# A nanobody against a Bacteroidota DUF6973 protein, mutation by mutation

The starting design is a 124-residue nanobody modelled against a DUF6973 domain-containing protein from Bacteroidota. It sits across the end of a helix and the C-terminal stretch of the target sequence, which may be one domain of a larger protein.

Target: MNQSVEKSVLWAKKITDLHEQLAPNSCLEMQMDLHNNKIGRVIFVEHKLYQENQEIIISVLKEKIKTAGLISKPSEIENFNNEFVYLEEL

Starting design: QVQLQESGGGLVQPGSSLRLSCAASGFTFDDYRMFWVRQAPGKGPEWVSSINVGKGVTNYATSVKGRFSISRDNPSKTLYLQMNSLRPEDSAVYYCAAVEAGNLRILIDSFHYRGQGTQVTVSS

This is the structural model for those sequences.
């Protein structure tokens, strides 16, 4: 339990540091990435994907990504509590 | 293999309407977000409109919002752009483009599939 929590904290720190190293220049991009990582973890547990091979995992995630909601500002993320989101920087 | 073919352009007067079509083949149309992009002579490409998969949520450039309407018909694998109240500054070659729905961050560089375009000219 304690090592699992420590590893989760270290993993979260590594993800945050990576975003900074890649120079995430948009609050929206960073909040989208954090949200989608959370949604991916929720789907992984709820669909018991830890029991599946990579091909099945990818297939389930691809179907969920198809229903991703379009956001244009961070406040809109709250509307998609159980869905992936995407953005257009055109 | 993958093909996008635009049609419906022409020479019209200001205030006119045109409907563009884009016929798609060689990929699973339903799984792709679709886009209209235009390019005027001597200018870079300009995004015009987008339509998502599924329910088809739409998005528009500020310059065309309220005048243009994007739609798709998945059974016929066809994308449309209804252009109303056309202005001389809308004159351009119009292209459709496709991006797989798995792409969660769509940039101008994401448009790997484009047709040959259809010319729209708005002149008095």
């Amino acid at each position: 339990m304690n090592q699992s929590v420590e590893k989760s904290v270290l993993w979260a720190k590594k993800i945050t540091d990576l975003h900074e190293q890649l120079a995430p220049n948009s609050c929206l991009e960073m909040q989208m990435d954090l949200h989608n990582n959370k949604i991916g973890r929720v789907i992984f547990v709820e669909h018991k994907l830890y029991q599946e091979n990579q091909e099945i995992i990818i297939s389930v995630l691809k179907e969920k990504i198809k229903t991703a909601g379009l956001i244009s500002k961070p406040s809109e993320i709250e509307n998609f509590n159980n869905e992936f989101v995407y953005l257009e920087e055109l | 293999q993958v093909q996008l073919q635009e049609s419906g352009g022409g020479l019209v007067q200001p205030g006119s309407s045109l409907r563009l079509s884009c016929a798609a083949s060689g990929f699973t149309f339903d799984d792709y977000r679709m886009f209209w992009v235009r390019q005027a002579p001597g200018k870079g490409p300009e995004w015009v409109s987008s339509i998502n998969v599924g329910k088809g949520v739409t998005n528009y450039a500020t310059s065309v919002k309220g005048r243009f309407s994007i739609s798709r018909d998945n059974p016929s694998k066809t994308l449309y752009l209804q252009m109303n109240s056309l202005r001389p500054e809308d004159s351009a070659v119009y292209y459709c483009a496709a991006v797989e729905a798995g792409n969660l961050r769509i940039l101008i560089d994401s448009f790997h599939y484009r047709g040959q375009g259809t010319q729209v000219t708005v002149s008095s």

Numbering runs sequentially along each chain and follows no antibody scheme. All structures and changes in binding here come from computation, not measurement.

In the binder's CDR3, Leu104 and Ile106 form main-chain hydrogen bonds with target Leu87, and Ile106 adds one with target Glu89. Both side chains, along with binder Arg33 and Asn52, gather around target Tyr86. From CDR2, Ser50 and Asn59 hydrogen-bond to target Glu88, while binder Phe35, Trp47 and Phe111 meet target Leu90. At the helix, binder Asp31 forms a salt bridge with target Lys66.

Each design is compared with its parent, the best design up to that point. Mutations are always in the binder.

## 1. G102W and L107T

Both mutations fall in CDR3, where Gly102 grazes target Ile65 and Leu107 rests against target Glu89. What the pair produces is much tighter predicted binding, and this design becomes the parent.

Trp102 lies against target Lys62 and Ile65, while Thr107 only brushes target Glu89 and Leu90. Elsewhere, binder Arg33 gains a hydrogen bond to the target's Ile65 backbone, binder Val57 reaches target Leu70, and binder Arg105 trades contact with target Met32 for a salt bridge to target Glu29. Covering more of the helix plausibly helps, but this comparison cannot divide the credit.

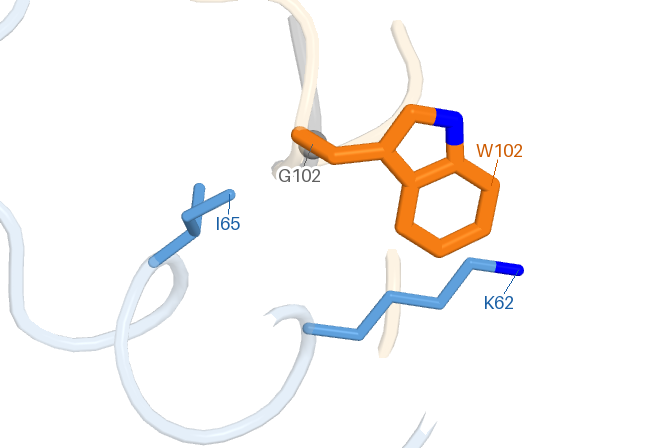
G102W beside target Lys62 and Ile65, with the old side chain in gray, the new one in orange and target residues in blue. Throughout, dashed lines are the polar contacts of just the one model drawn; the text counts only contacts that most of the models share.

## 2. N52S

Asn52, in CDR2, leans on target Tyr86. As a variant of the parent, N52S is predicted to be about as effective a binder, and it is not kept.

Serine hardly reaches the ring, and a salt bridge appears between binder Lys55 and target Glu83. Either the two changes offset each other or the asparagine contact is worth little.

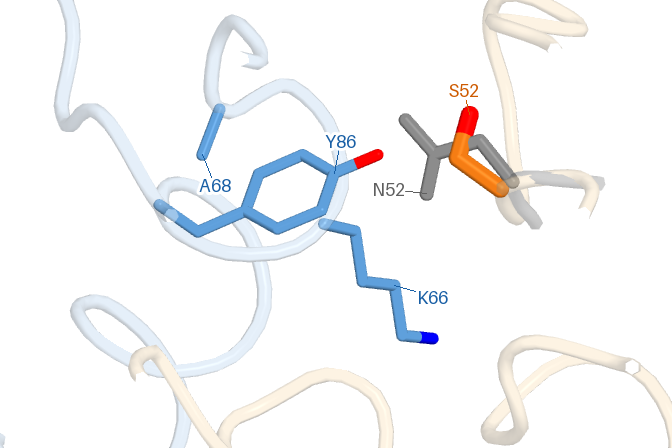
N52S with target Lys66, Ala68 and Tyr86.

## 3. E100D

Glu100, in CDR3, has no lasting contact with the target. The E100D variant is expected to bind more strongly, and it takes over as parent.

Aspartate does not engage the target either, but binder Trp102 now extends to target Leu61. The same charge on a shorter side chain may help the loop settle against the helix.

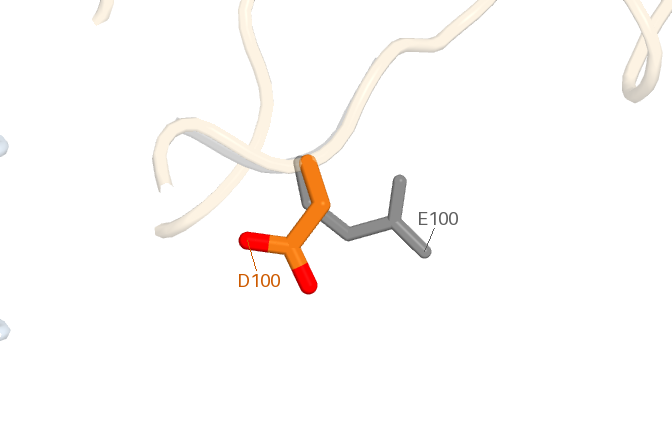
E100D, with no target residue near enough to draw.

## 4. N52S

The same mutation is now made in the Asp100 parent, where Asn52 touches target Tyr86 and hydrogen-bonds to the target's Ala68 backbone. The computed result is essentially unaltered binding, so Asn52 stays.

Serine gives up that bond and most of the ring contact, while binder Gly54 gains a main-chain hydrogen bond with target Lys66. In both backgrounds, CDR2 seems able to compensate for the smaller residue.

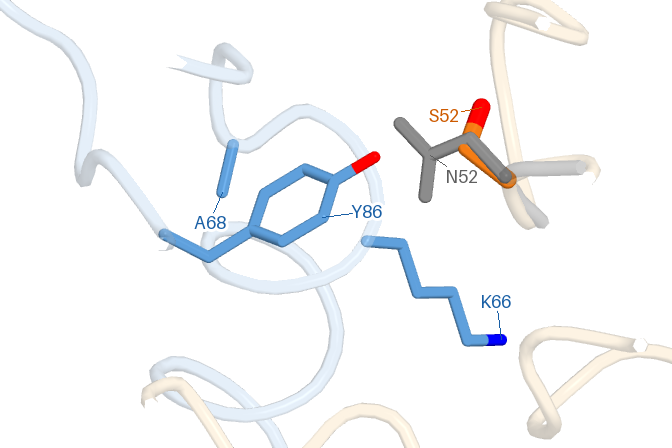
N52S in the Asp100 background, with target Lys66, Ala68 and Tyr86.

## 5. I106P

Ile106 lays its side chain against target Tyr86 and Glu88 and pairs its backbone with target Leu87 and Glu89. Relative to the parent, I106P is modelled as a much weaker binder and is dropped.

Proline keeps the contacts with target Glu88 and Glu89 but loses Tyr86 and, having no amide hydrogen, the bond to Leu87. Binder Arg33 also loses its bond to target Ile65, and binder Phe111 leaves target Leu90. Breaking the backbone pairing probably loosens the wider interface.

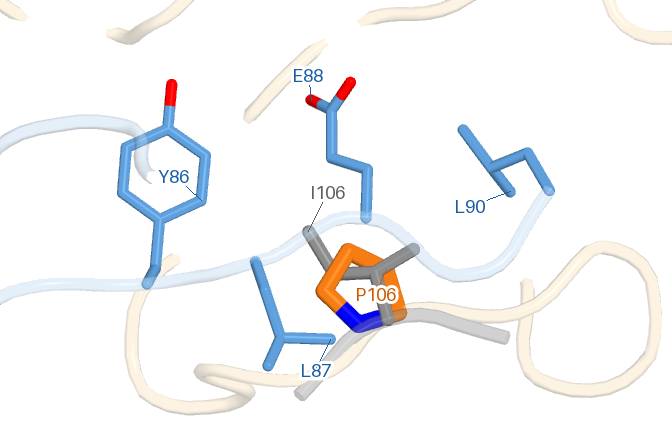
I106P with target Tyr86, Leu87, Glu88 and Leu90.

## 6. R33L

Arg33, in CDR1, spans two parts of the target, bonding to the Ile65 backbone and lying against Tyr86. The R33L variant is predicted to bind far less strongly, and the parent stands.

The variant cannot be placed reliably on the target, so its contacts are unknown. Leucine lacks both the reach and the hydrogen-bond donors of arginine, which likely accounts for the loss.

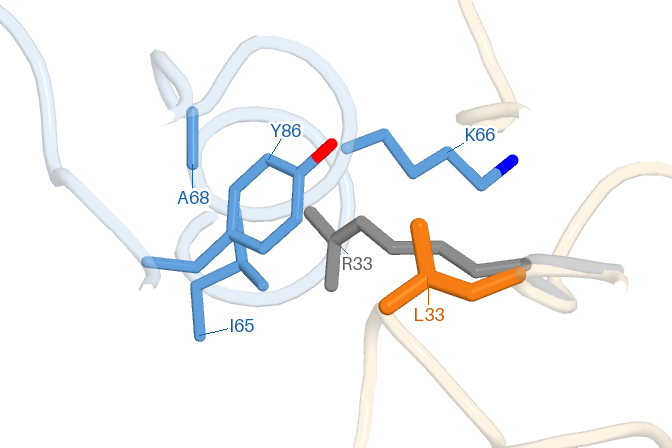
R33L laid onto the parent's pose, with target Ile65, Lys66, Ala68 and Tyr86.

## 7. D31N and D109P

In this parent, Asp31 of CDR1 forms salt bridges with target Lys62 and Lys66, whereas Asp109 of CDR3 makes no consistent contact. Together the mutations produce much weaker computed binding, and neither is retained.

Asn31 manages only a hydrogen bond to target Lys66, and Pro109 stays off the target. Removing a negative charge beside these lysines is a likely cost, but proline could also distort CDR3, and the effects cannot be separated.

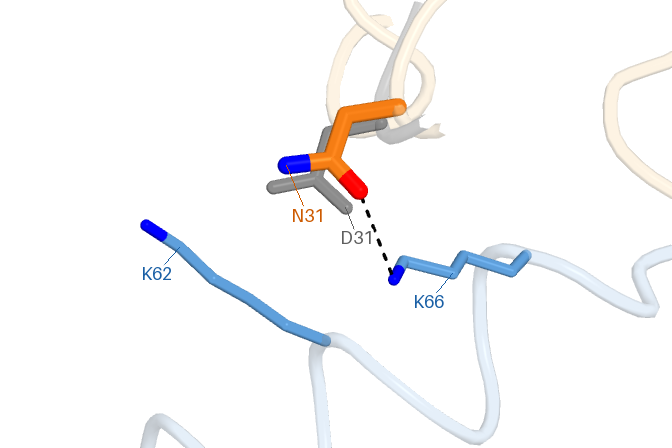
D31N with target Lys62 and Lys66.

## 8. I106R

This mutation puts a long, charged side chain where Ile106 meets target Tyr86 and Glu88 and bonds to the neighbouring backbone. As a variant of the parent, I106R is a far weaker binder in the prediction, and it is set aside.

No trustworthy arrangement of the complex emerges. Although the target's nearby glutamates might seem to welcome a positive charge, the space probably suits a compact hydrophobic group.

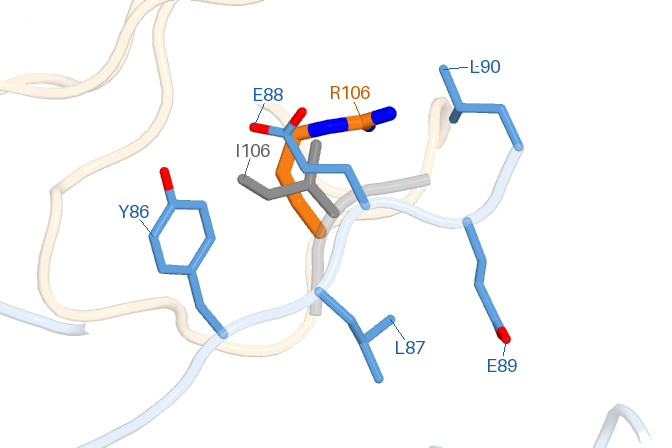
I106R with target residues Tyr86 through Leu90.

## 9. S50A

The hydroxyl of Ser50, in CDR2, hydrogen-bonds to target Glu88. The S50A variant is expected to bind less strongly, so serine remains.

Alanine makes only glancing contact with that glutamate, and binder Val57 comes away from target Leu70. The likely penalty is a carboxylate left at the interface without one of its polar partners.

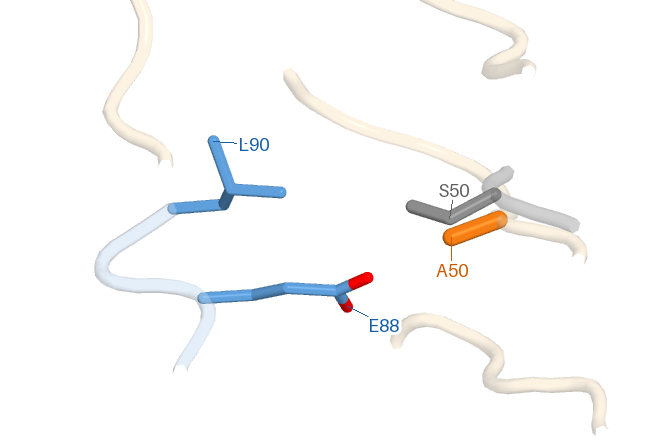
S50A with target Glu88 and Leu90.

## 10. F35H

Phe35, in CDR1, is only in light contact with target Glu88 and Leu90 in this parent. What F35H produces is weaker predicted binding, and it is not carried forward.

Histidine makes the same faint contacts, so these do not explain the result. Binder Phe111 does lose target Leu90, suggesting that a more polar ring may unsettle the aromatic cluster around that leucine.

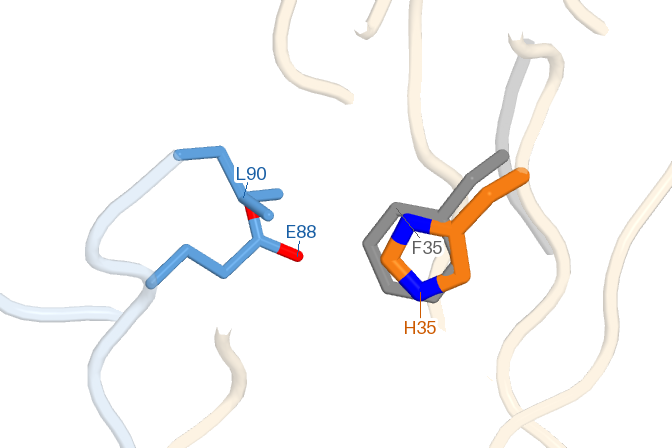
F35H with target Glu88 and Leu90.

## 11. W102Q

Trp102 covers Leu61, Lys62 and Ile65 on the target helix. Set against the parent, W102Q is computed to be a comparable binder, and tryptophan stays.

Glutamine still lies along target Lys62 and Ile65 and adds a hydrogen bond to that lysine's backbone, while binder Leu104 picks up contact with target Ile65. An aromatic ring thus seems optional, perhaps because these gains replace the lost contact with target Leu61.

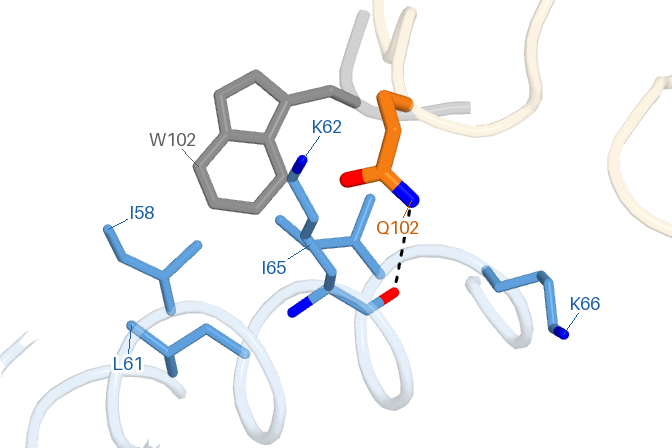
W102Q with target Ile58, Leu61, Lys62, Ile65 and Lys66.

## 12. A101M

Ala101, in CDR3, just reaches target Ile65. The A101M variant is predicted to bind about as strongly, leaving the parent unchanged.

Methionine spreads over target Lys62, Ile65 and Lys66, and binder Leu104 also meets that isoleucine. However, binder Asp31 loses its salt bridge to target Lys66, and binder Arg33 its bond to the target's Ile65 backbone. The extra packing appears to be paid for in polar contacts.

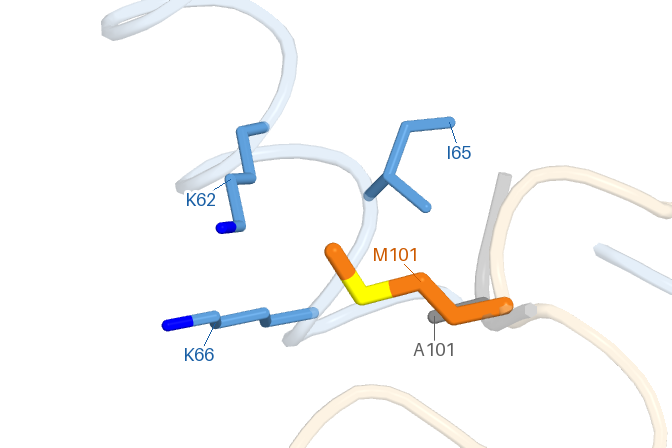
A101M with target Lys62, Ile65 and Lys66.

## 13. N59H and R105M

Asn59 of CDR2 touches target Leu70 and hydrogen-bonds to target Glu88, while Arg105 of CDR3 forms salt bridges with target Glu29 and Asp33. The pair produces much weaker modelled binding and is discarded.

His59 keeps the leucine contact without the hydrogen bond, and Met105 lies against target Leu87 and Glu89 instead. Binder Asn52 gains a bond to target Tyr86, but binder Val57 and Phe111 lose target Leu70 and Leu90, respectively. Fewer polar partners for the target's acidic residues is a plausible cause, though neither mutation can be blamed alone.

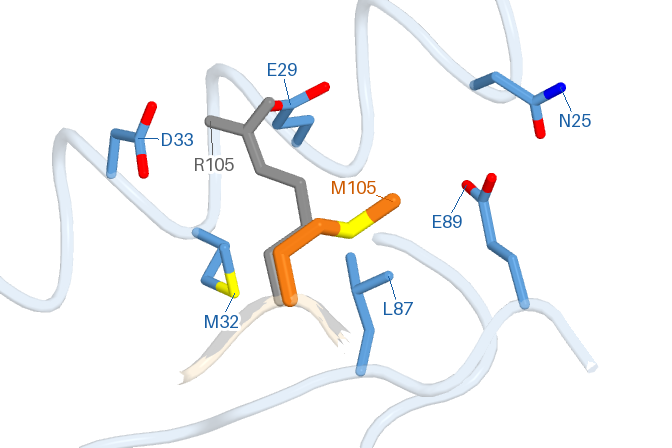
R105M with target Glu29, Met32, Asp33, Leu87 and Glu89.

## 14. R33M

Here a flexible, uncharged side chain replaces the arginine that links the target's Ile65 backbone and Tyr86. As a variant of the parent, R33M is predicted to be a much weaker binder, so Arg33 is retained.

As with leucine, the modelling does not settle on a dependable binding mode. Since branched and unbranched hydrophobic residues both do poorly, the guanidinium group, with its charge and hydrogen bonding, is probably what matters.

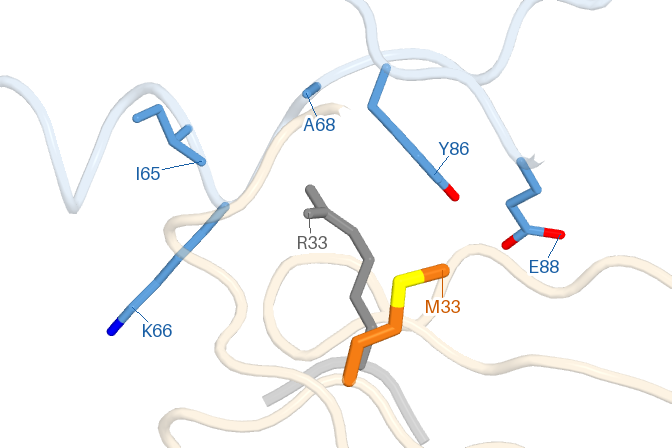
R33M with target Ile65, Lys66, Ala68, Tyr86 and Glu88.

## 15. D30N

Asp30, in CDR1, only skims target Lys66. The D30N variant is expected to bind about as strongly as the parent and is not adopted.

Asparagine makes the same marginal contact. The charge at this position seems too peripheral to count for much, even with a lysine nearby.

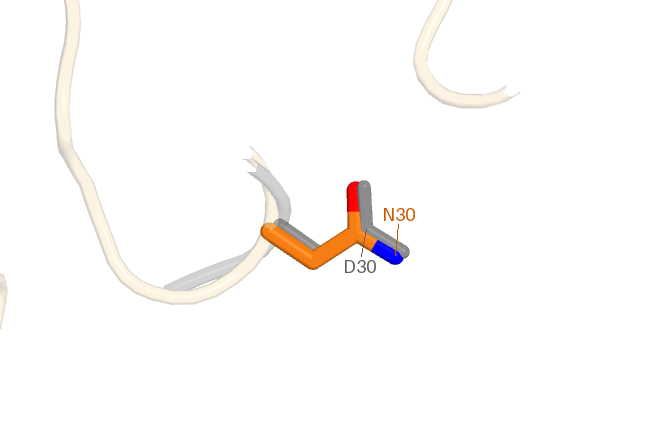
D30N, with no target residue close enough to appear.

## 16. I106F

An aromatic ring replaces Ile106, which contacts target Tyr86 and Glu88 and pairs with the backbone of target Leu87 and Glu89. What I106F produces is far weaker computed binding, and isoleucine stays.

Like proline, phenylalanine holds on to target Glu88 and Glu89 but loses Tyr86 and the bond to Leu87. Its amide hydrogen is intact, so the bulky ring may be pushing the backbone out of position. Taken with proline and arginine, this suggests that shape matters here as well as hydrophobicity.

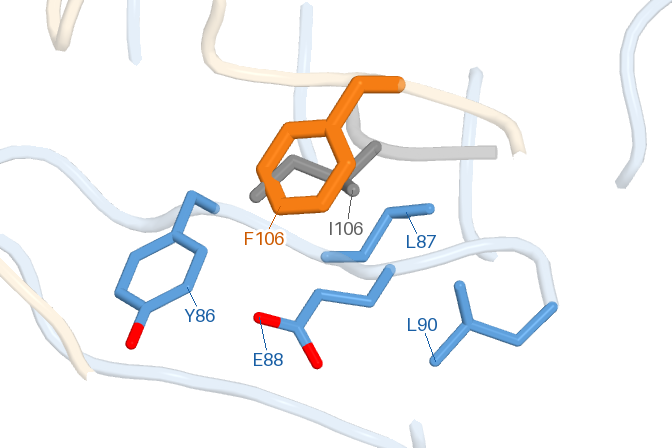
I106F with target Tyr86, Leu87, Glu88 and Leu90.

## 17. A101V

This mutation adds two methyl groups to Ala101, which has only slight contact with target Ile65. Compared with the parent, A101V is predicted to be a stronger binder, and it becomes the new parent.

Valine fits against target Ile65 and Lys66 with no contacts lost elsewhere. It seems large enough to fill the space alanine leaves, yet short enough to spare the polar contacts of binder Asp31 and Arg33 that methionine disrupts.

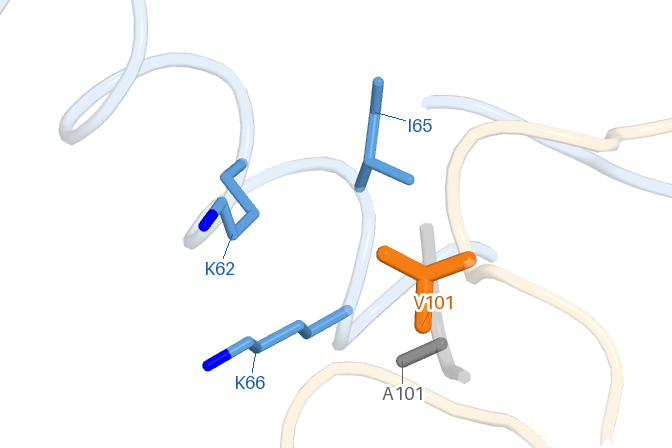
A101V with target Lys62, Ile65 and Lys66.

## 18. T107L

Thr107 lightly touches target Glu89 and Leu90, and this mutation restores the starting leucine. The T107L variant is modelled as binding less strongly, so threonine is kept.

Leucine again rests against target Glu89, so closer contact brings no benefit. A small polar residue may simply suit the surroundings of a carboxylate better. With position 107 changed alone, the result suggests that L107T contributes to the gain in design 1.

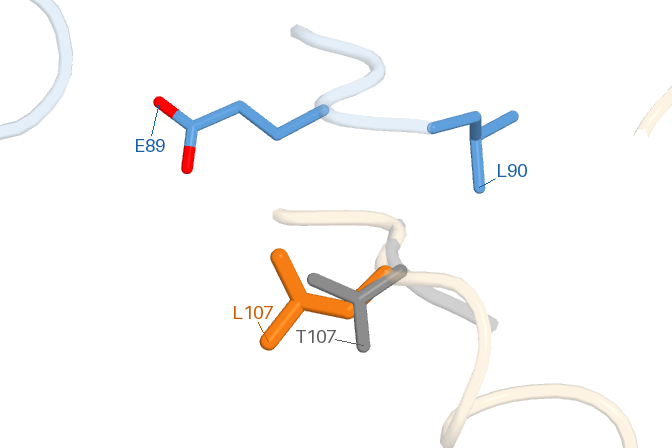
T107L with target Glu89 and Leu90.

## The best design and what the target wants

Design 17 is the best overall. It carries E100D, A101V, G102W and L107T, all in CDR3, and is predicted to bind far better than the start, with a confidently modelled interface.

Final design: QVQLQESGGGLVQPGSSLRLSCAASGFTFDDYRMFWVRQAPGKGPEWVSSINVGKGVTNYATSVKGRFSISRDNPSKTLYLQMNSLRPEDSAVYYCAAVDVWNLRITIDSFHYRGQGTQVTVSS

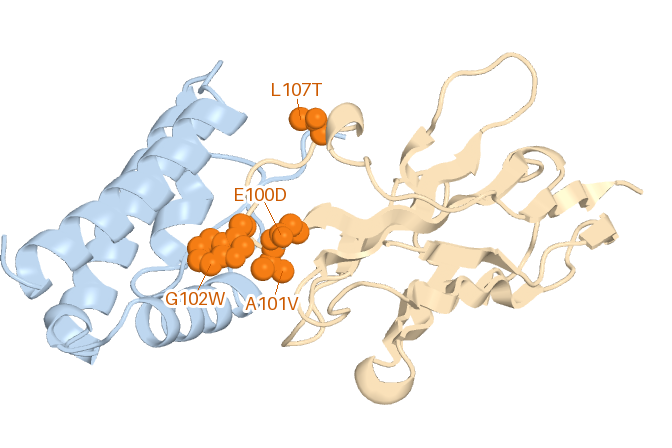
The whole final complex, with the target in pale blue, the binder in pale orange and the side chains that differ from the start as orange spheres.

The predictions favor a binder that pairs its CDR3 backbone with target Leu87 and Glu89 while holding target Tyr86 and the adjacent helix. Binder Ile106 and Arg33 carry this interface most clearly. Position 106 wants a compact, branched hydrophobic residue with a free backbone NH, and position 33 wants arginine. Binder Ser50 supplies a useful hydroxyl to target Glu88, and near target Leu90 the binder's position 35 prefers phenylalanine to histidine. Binder Asp31, facing the target's lysines, and binder Asn59 and Arg105, facing its acidic residues, also look worth keeping, though that evidence comes from paired mutations.

Elsewhere in CDR3, the predictions favor aspartate at 100, a modest hydrophobic residue such as valine at 101, a side chain that can lie along the helix at 102, whether tryptophan or glutamine, and threonine over leucine at 107. Binder positions 30 and 52 tolerate the conservative changes tried. The things to avoid are proline or bulky residues at 106, hydrophobic replacements at 33, and the removal of polar partners from target Glu88. Extra packing is not expected to help when it displaces the salt bridges and hydrogen bonds already in place.